Mutating an antibody Fv against an ArsR family regulator

The target is a DNA-binding transcriptional regulator of the ArsR family, from Actinomycetes: MSVDAVLGALADPTRRELLDVLAELGQASATTLGARLPVTRQAVMKHLLVLEQAGLVSSWRAGRQVLYQVESGPLEGASRYLSGLASSWDRRLAMLKRVAEQ

The starting Fv, numbered sequentially along each chain (H: marks heavy-chain residues and L: light-chain ones; target residues have no prefix): VH: EVQLVESGGGLVQPGRSLTLSCGASGFTFSDYSMHWVRQAPGKGLEWVSGIIAIIDYIGYADSVKGRFIISRDNAKNSLYLHMRSLTAEDTALYYCAKVLSDDDDYDTIFDYWGQGTLVTVSS VL: QSVLTQPPSVSAAPGQKVAISCSGSTSYLRRNGASWYQQFPGTAPKLLLYDNNKRPSGIPDRFSGSKSGTSATLGITGLQTGDEAVYFCSTVDLKTLSALFGGGTKLTVL

Folding the sequences together gives this model.
Amino acid sequence: MSVDAVLGALADPTRRELLDVLAELGQASATTLGARLPVTRQAVMKHLLVLEQAGLVSSWRAGRQVLYQVESGPLEGASRYLSGLASSWDRRLAMLKRVAEQ
Amino acid sequence: EVQLVESGGGLVQPGRSLTLSCGASGFTFSDYSMHWVRQAPGKGLEWVSGIIAIIDYIGYADSVKGRFIISRDNAKNSLYLHMRSLTAEDTALYYCAKVLSDDDDYDTIFDYWGQGTLVTVSS
Amino acid sequence: QSVLTQPPSVSAAPGQKVAISCSGSTSYLRRNGASWYQQFPGTAPKLLLYDNNKRPSGIPDRFSGSKSGTSATLGITGLQTGDEAVYFCSTVDLKTLSALFGGGTKLTVL
Repeated sequence: MSVDAVLGALADPTRRELLDVLAELGQASATTLGARLPVTRQAVMKHLLVLEQAGLVSSWRAGRQVLYQVESGPLEGASRYLSGLASSWDRRLAMLKRVAEQ
Repeated sequence: EVQLVESGGGLVQPGRSLTLSCGASGFTFSDYSMHWVRQAPGKGLEWVSGIIAIIDYIGYADSVKGRFIISRDNAKNSLYLHMRSLTAEDTALYYCAKVLSDDDDYDTIFDYWGQGTLVTVSS
Repeated sequence: QSVLTQPPSVSAAPGQKVAISCSGSTSYLRRNGASWYQQFPGTAPKLLLYDNNKRPSGIPDRFSGSKSGTSATLGITGLQTGDEAVYFCSTVDLKTLSALFGGGTKLTVL
């Protein structure tokens, strides 16, 4: 999954809260998640689709409903990307400081 | 009685556009997800596009993405497929299909199909 | 190529039984239910089974289904010449909210 899709999906505080609740429960339906969040079931379903398409959740049918669970892999990938970026900036700033102090 | 009637098919040249229509009756049209499925002559079924009613989401097969536009008019009980940049690979019988349930989490179980409208793309 | 694999054809005599297989990857049939459609020549597909083994109203109980792992099976008993048709398996792709279809199996009743 692209880092852009993961970061875009995580930019919404409701989606981050949804992920936290889902991780706590292990697996849950949109109905169960809607009972834990201050949004409609329809809104939960829209958020879950964004998260699924970013790879942050996986889903399957259990009879007449869909169950979801979190997927940490893409999150770990995005974390490595951000850590690498921060390290790159630190190296560049350290170089600039060294030049300025002569 | 649920009834789906497709129209608008025909013979067109490659690169041209065509609009398909599907008239629906016998159910509350706005409550149900609606889909287009096509079948090339002598071949199997291929999902083309769908509107998922509960979240108002539109999906497309990769083979048609950017060229086809699905839409619906709930006041007219009609589903549409606007097709641009047609190629020979788009030659098929195009079916309008209704999902089984209005209240399930996402399904692509099609309990009613129209008889199809034929699109032939040829020089 | 279909994501769902079916044999191209099967045949049996009237009164006998057949099984039509449908196999897919772990991501599809293991996780999601199977549907089956019957298509006579020159007609639209008709829903035979959904959620692996549920029959819509009007479908006789000689049509049955099961799913095990990544494989789904349509069973037909008491074969009639009127059962001669193409049978498609199908499932949902929850990432794209689309339908996936097998390549179809032509049943010949001899």

All structures and binding effects described here are computed, and none has been measured.

1. What comes of leucine in place of H:Ile58, arginine in place of H:Ser101 and lysine in place of L:Arg31? Together they are predicted to strengthen binding, and all three are kept. H:Leu58, like the isoleucine, makes no lasting contact. L:Lys31 still rests on Trp60 but loses a backbone hydrogen bond with Arg61. In CDR-H3, H:Arg101 packs against Arg64 despite the like charges, while H:Asp103 and H:Asp104 gain salt bridges to Arg64 and Arg61, respectively. Better charge pairing may explain the gain, but no single mutation can be credited.

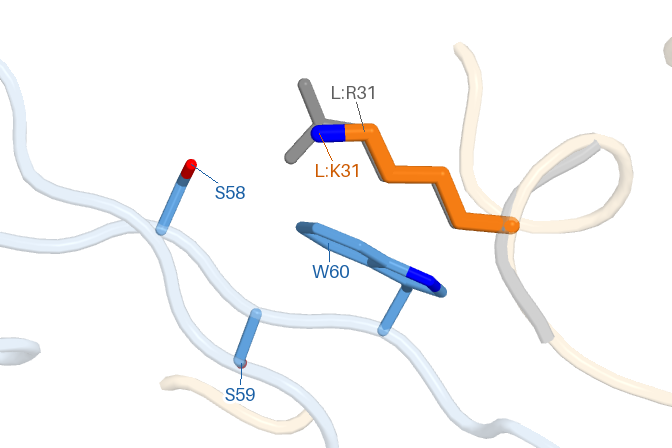
Lysine in place of L:Arg31 near Ser58, Ser59 and Trp60, with the old side chain gray, the new one orange and target residues blue. Each close-up shows one of several predicted models, with close polar atoms joined by dashes; only those that persist from model to model count as bonds in the text.

2. How does isoleucine in place of H:Tyr106 fare? It brings a large predicted loss, with no reliable binding pose. The CDR-H3 tyrosine lies against Met45 and hydrogen-bonds to its backbone. Isoleucine lacks both ring and hydroxyl, which may matter in this version of the binder.

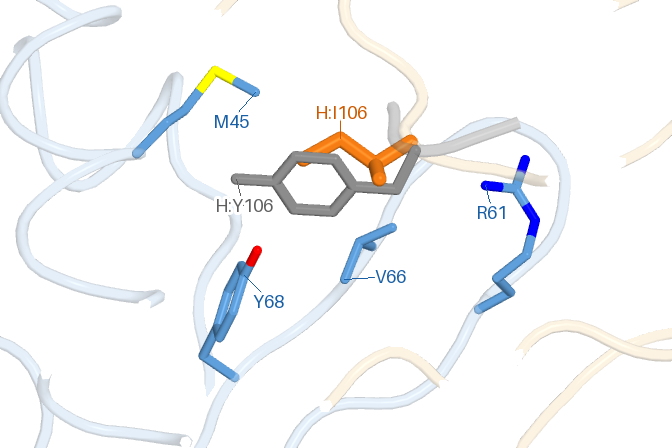
Isoleucine in place of H:Tyr106, with Met45, Arg61, Val66 and Tyr68.

3. What about leucine in place of H:Ile55, in CDR-H2? This is predicted to weaken binding sharply, and the mutant cannot be placed with confidence. Isoleucine packs against Met45 and Lys46 on a target helix. Leucine is similarly hydrophobic but branches farther from the backbone, so shape probably matters here.

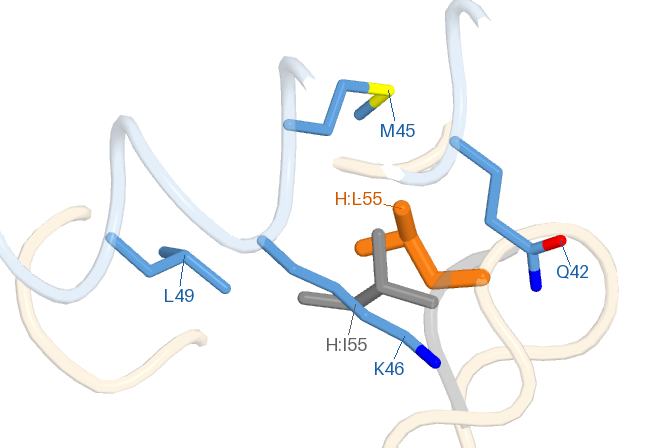
Leucine in place of H:Ile55, with Gln42, Met45, Lys46 and Leu49.

4. What follows from glutamine in place of L:Leu97, in CDR-L3? The predicted loss is large. Glutamine still touches Leu49, but a polar amide is presumably a poor partner for that nonpolar side chain. H:Asp105 also loses its backbone hydrogen bond to Arg61.

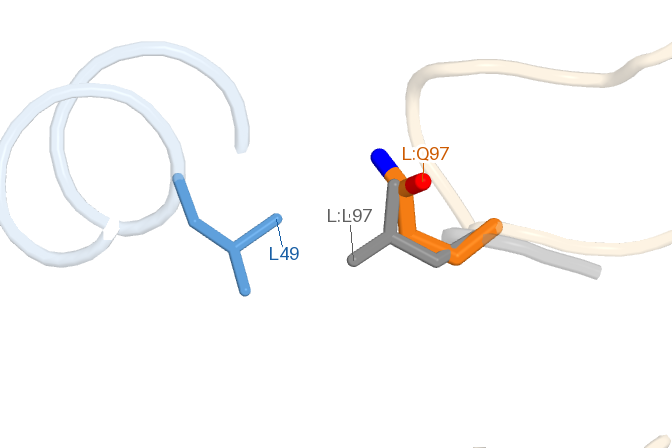
Glutamine in place of L:Leu97, beside Leu49.

5. What does aspartate in place of H:Tyr57 do? It is predicted to weaken binding greatly, leaving the pose uncertain. This CDR-H2 tyrosine covers Leu49 and hydrogen-bonds to Gln53. A short, charged aspartate would likely give up the packing and be costly to bury.

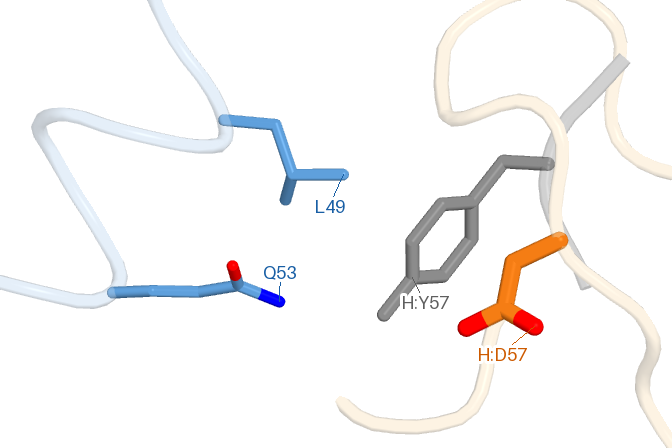
Aspartate in place of H:Tyr57, with Leu49 and Gln53.

6. How does CDR-H3 respond to asparagine in place of H:Arg101, glutamate in place of H:Asp105 and phenylalanine in place of H:Tyr106? The combination gives a predicted loss. H:Asn101 only grazes Arg64. The longer H:Glu105 keeps the Arg41 salt bridge and the hydrogen bond to Val66's backbone, but loses backbone bonds to Arg61 and Arg64 and packing on Gln65 and Val66. H:Phe106 stays on Met45 without hydrogen-bonding to it, and gains a backbone bond to Arg61. The blame cannot be apportioned.

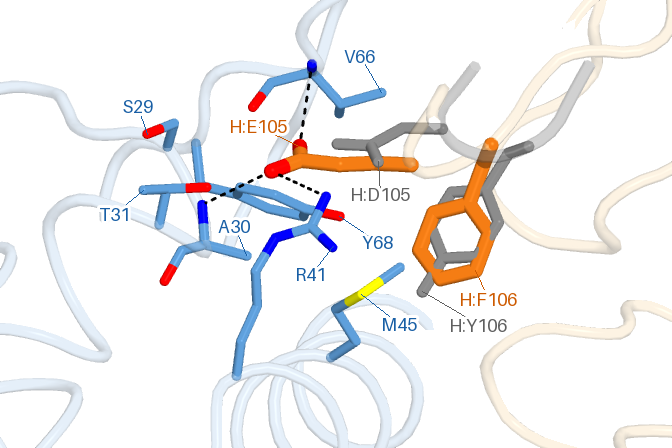
Glutamate in place of H:Asp105 and phenylalanine in place of H:Tyr106, with Arg41, Met45, Val66 and Tyr68.

7. What is the effect of asparagine in place of H:Asp103? It is predicted to weaken binding. The neutral amide cannot form the salt bridge to Arg64 and scarcely reaches it. H:Asp104 also loses its bridge to Arg61, and H:Asp105 its backbone bond with Arg64, suggesting that this charge helps position the loop.

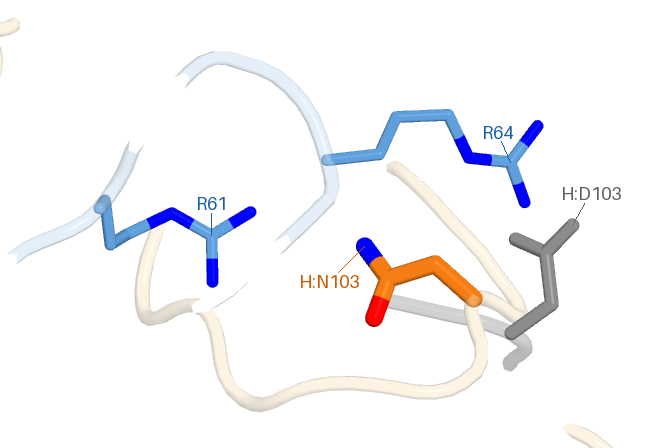
Asparagine in place of H:Asp103, with Arg61 and Arg64.

8. And lysine in place of H:Asp107, also in CDR-H3? The result is a large predicted loss, with no dependable pose. The aspartate only brushes Arg61, so direct contact explains little. Reversing a charge near an arginine-rich surface may cause repulsion or reshape the loop.

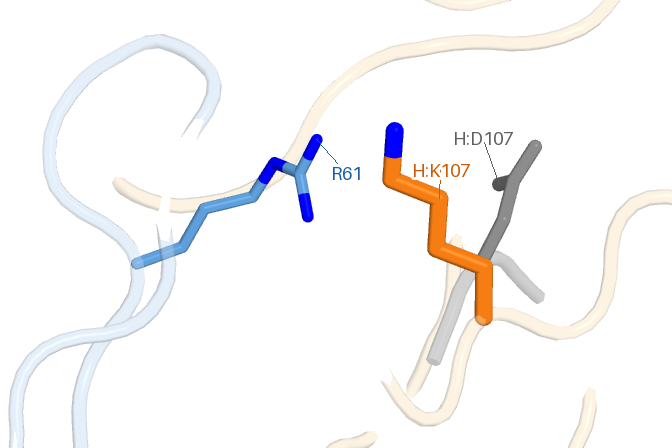
Lysine in place of H:Asp107, near Arg61.

9. What happens with histidine in place of L:Gly33, in CDR-L1? There is a predicted gain, and this mutant becomes the best design so far. Where glycine made no stable contact, histidine packs against Arg61 and Gly63, plausibly filling empty space. L:Lys31 and H:Tyr106 gain backbone hydrogen bonds to Arg61, although H:Tyr57 loses its bond to Gln53.

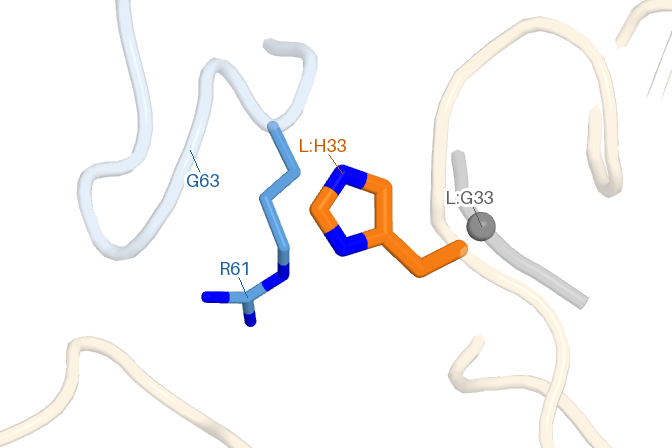
Histidine in place of L:Gly33, with Arg61 and Gly63.

10. What does leucine in place of L:Val92, in CDR-L3, change? It is predicted to strengthen binding and is carried forward. Either side chain hardly meets Arg61, so the effect seems indirect. L:His33 now hydrogen-bonds to the backbone of Gly63 instead of packing on it, perhaps repositioned by the larger leucine.

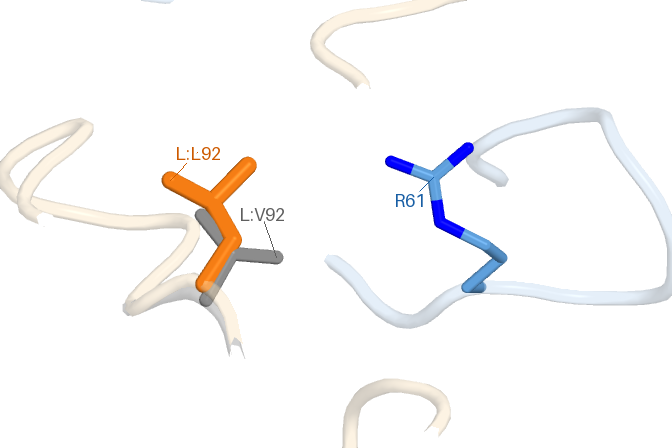
Leucine in place of L:Val92, near Arg61.

11. How does glutamate in place of H:Asp104 compare? Predicted binding is about the same, and aspartate stays. In the best design so far it packs on Arg64 and forms a salt bridge with it; glutamate does neither and just skims Met45. H:Ile54 also loses its backbone hydrogen bond to Gln42. The contacts do not explain why this costs so little.

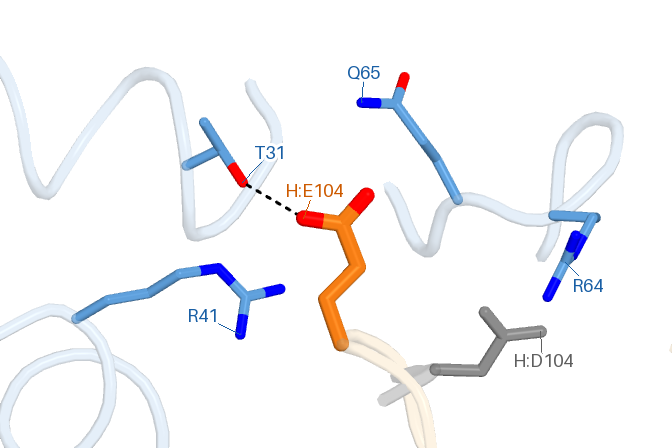
Glutamate in place of H:Asp104, with Thr31, Arg41, Arg64 and Gln65.

12. What results from serine in place of H:Asp31, isoleucine in place of H:Tyr106 and serine in place of H:Thr108? Predicted binding is essentially unchanged, and none is adopted. Neither serine site holds a steady contact, before or after. H:Ile106 keeps the Met45 packing and the backbone bond to Arg61 but not the hydrogen bond to Met45, and H:Asp105 loses its Arg41 salt bridge. Since this isoleucine was so costly in mutant 2, the serines or the newer light-chain mutations may be compensating.

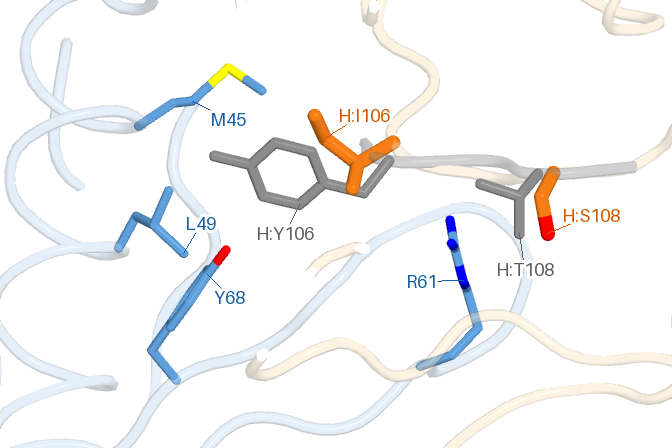
Isoleucine in place of H:Tyr106 and serine in place of H:Thr108, with Met45, Leu49, Arg61 and Tyr68.

13. Where does glycine in place of L:Leu94 lead? It leads to a large predicted loss and no trustworthy pose. This CDR-L3 leucine packs on Trp60 and Val66 in the target's strands. Glycine removes that hydrophobic contact and may loosen the loop.

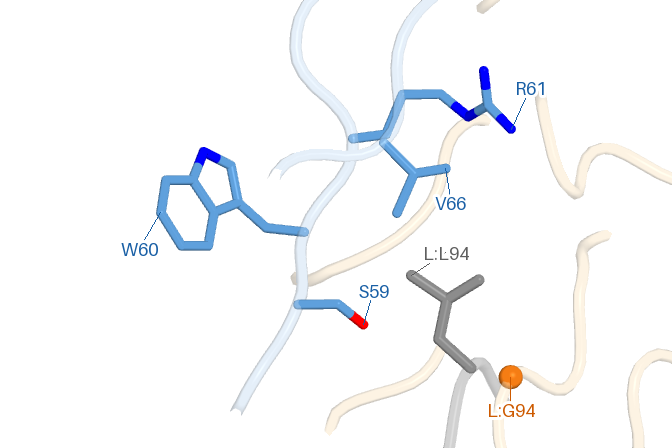
Glycine in place of L:Leu94, with Ser59, Trp60, Arg61 and Val66.

14. What about arginine in place of H:Ile55? Binding is predicted to weaken severely, and no convincing pose emerges. A long, positive side chain would replace compact packing on Met45 and Lys46, and might repel the lysine. With mutant 3, this suggests a site fitted closely to isoleucine.

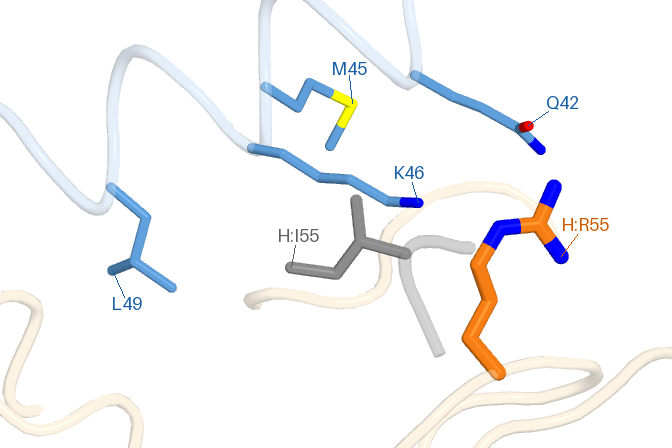
Arginine in place of H:Ile55, laid onto the earlier design's pose, with Gln42, Met45, Lys46 and Leu49.

15. How does phenylalanine in place of L:Leu94 do? It makes little predicted difference, so leucine remains. The ring keeps Trp60 and Val66 and also reaches Ser59. H:Tyr57 regains its bond to Gln53, while L:Lys95 loses contact with Glu52. The site apparently has room for a larger hydrophobic group.

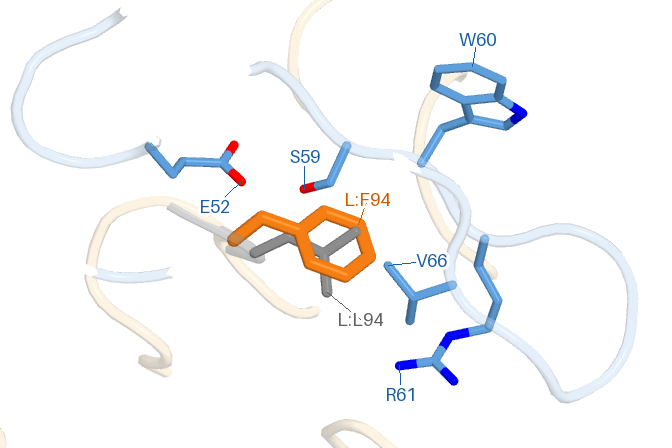
Phenylalanine in place of L:Leu94, with Glu52, Ser59, Trp60, Arg61 and Val66.

16. And isoleucine in place of L:Leu94? This gives a predicted loss. It packs on Trp60 and Val66 as leucine does, and H:Tyr57 again bonds to Gln53, but L:His33 trades its Gly63 hydrogen bond for packing. Branching next to the backbone, which leucine and phenylalanine lack, may fit less well.

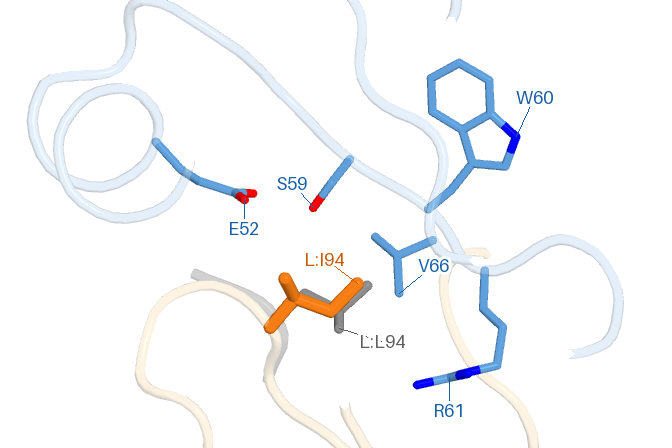
Isoleucine in place of L:Leu94, with Glu52, Ser59, Trp60, Arg61 and Val66.

17. What does glycine in place of L:His33 do? The reversal is predicted to weaken binding greatly, and the pose becomes unreliable. It removes the ring that packs on Arg61 and hydrogen-bonds to Gly63's backbone. Earlier designs managed with glycine here, so L:Leu92 may be useful only alongside the histidine.

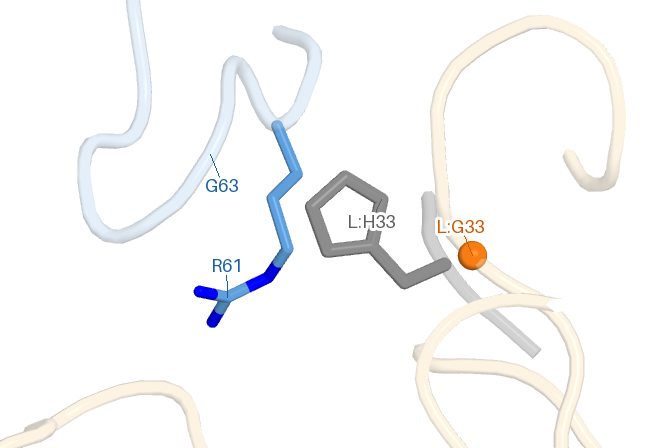
Glycine in place of L:His33, with Arg61 and Gly63.

The best design overall is mutant 10, carrying H:Leu58, H:Arg101, L:Lys31, L:His33 and L:Leu92. It is predicted to bind far more strongly than the start, with a moderately confident interface: VH: EVQLVESGGGLVQPGRSLTLSCGASGFTFSDYSMHWVRQAPGKGLEWVSGIIAIIDYLGYADSVKGRFIISRDNAKNSLYLHMRSLTAEDTALYYCAKVLRDDDDYDTIFDYWGQGTLVTVSS VL: QSVLTQPPSVSAAPGQKVAISCSGSTSYLRKNHASWYQQFPGTAPKLLLYDNNKRPSGIPDRFSGSKSGTSATLGITGLQTGDEAVYFCSTLDLKTLSALFGGGTKLTVL

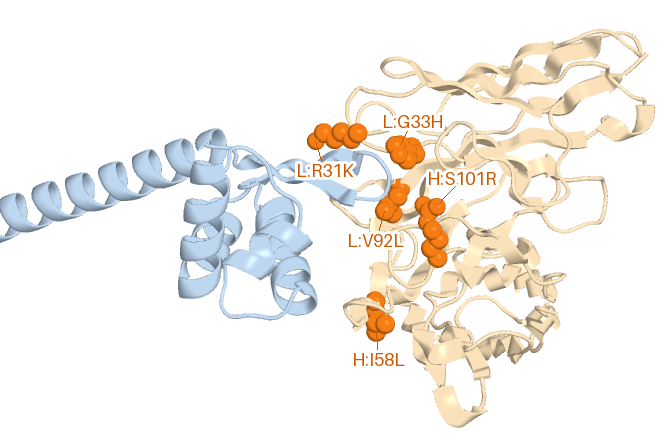
The final complex, with the target pale blue, the binder pale orange and side chains that differ from the start as orange spheres.

Against the helical patch of Met45, Lys46 and Leu49, the predictions favor well-fitted hydrophobic or aromatic side chains: H:Ile55, H:Tyr57, L:Leu97 and, depending on its surroundings, H:Tyr106. Against Trp60 and Val66 they favor leucine or phenylalanine at L:94. Around Arg41, Arg61 and Arg64 they favor an acidic CDR-H3, with aspartate at H:103, H:105 and H:107 and either acid at H:104, together with L:His33 reaching Arg61 and Gly63, apparently supported by L:Leu92. They disfavor polar or charged replacements on the helical patch, neutralizing H:Asp103 or reversing the charge of H:Asp107, glycine at L:33 or L:94, and swapping leucine and isoleucine at H:55 or L:94.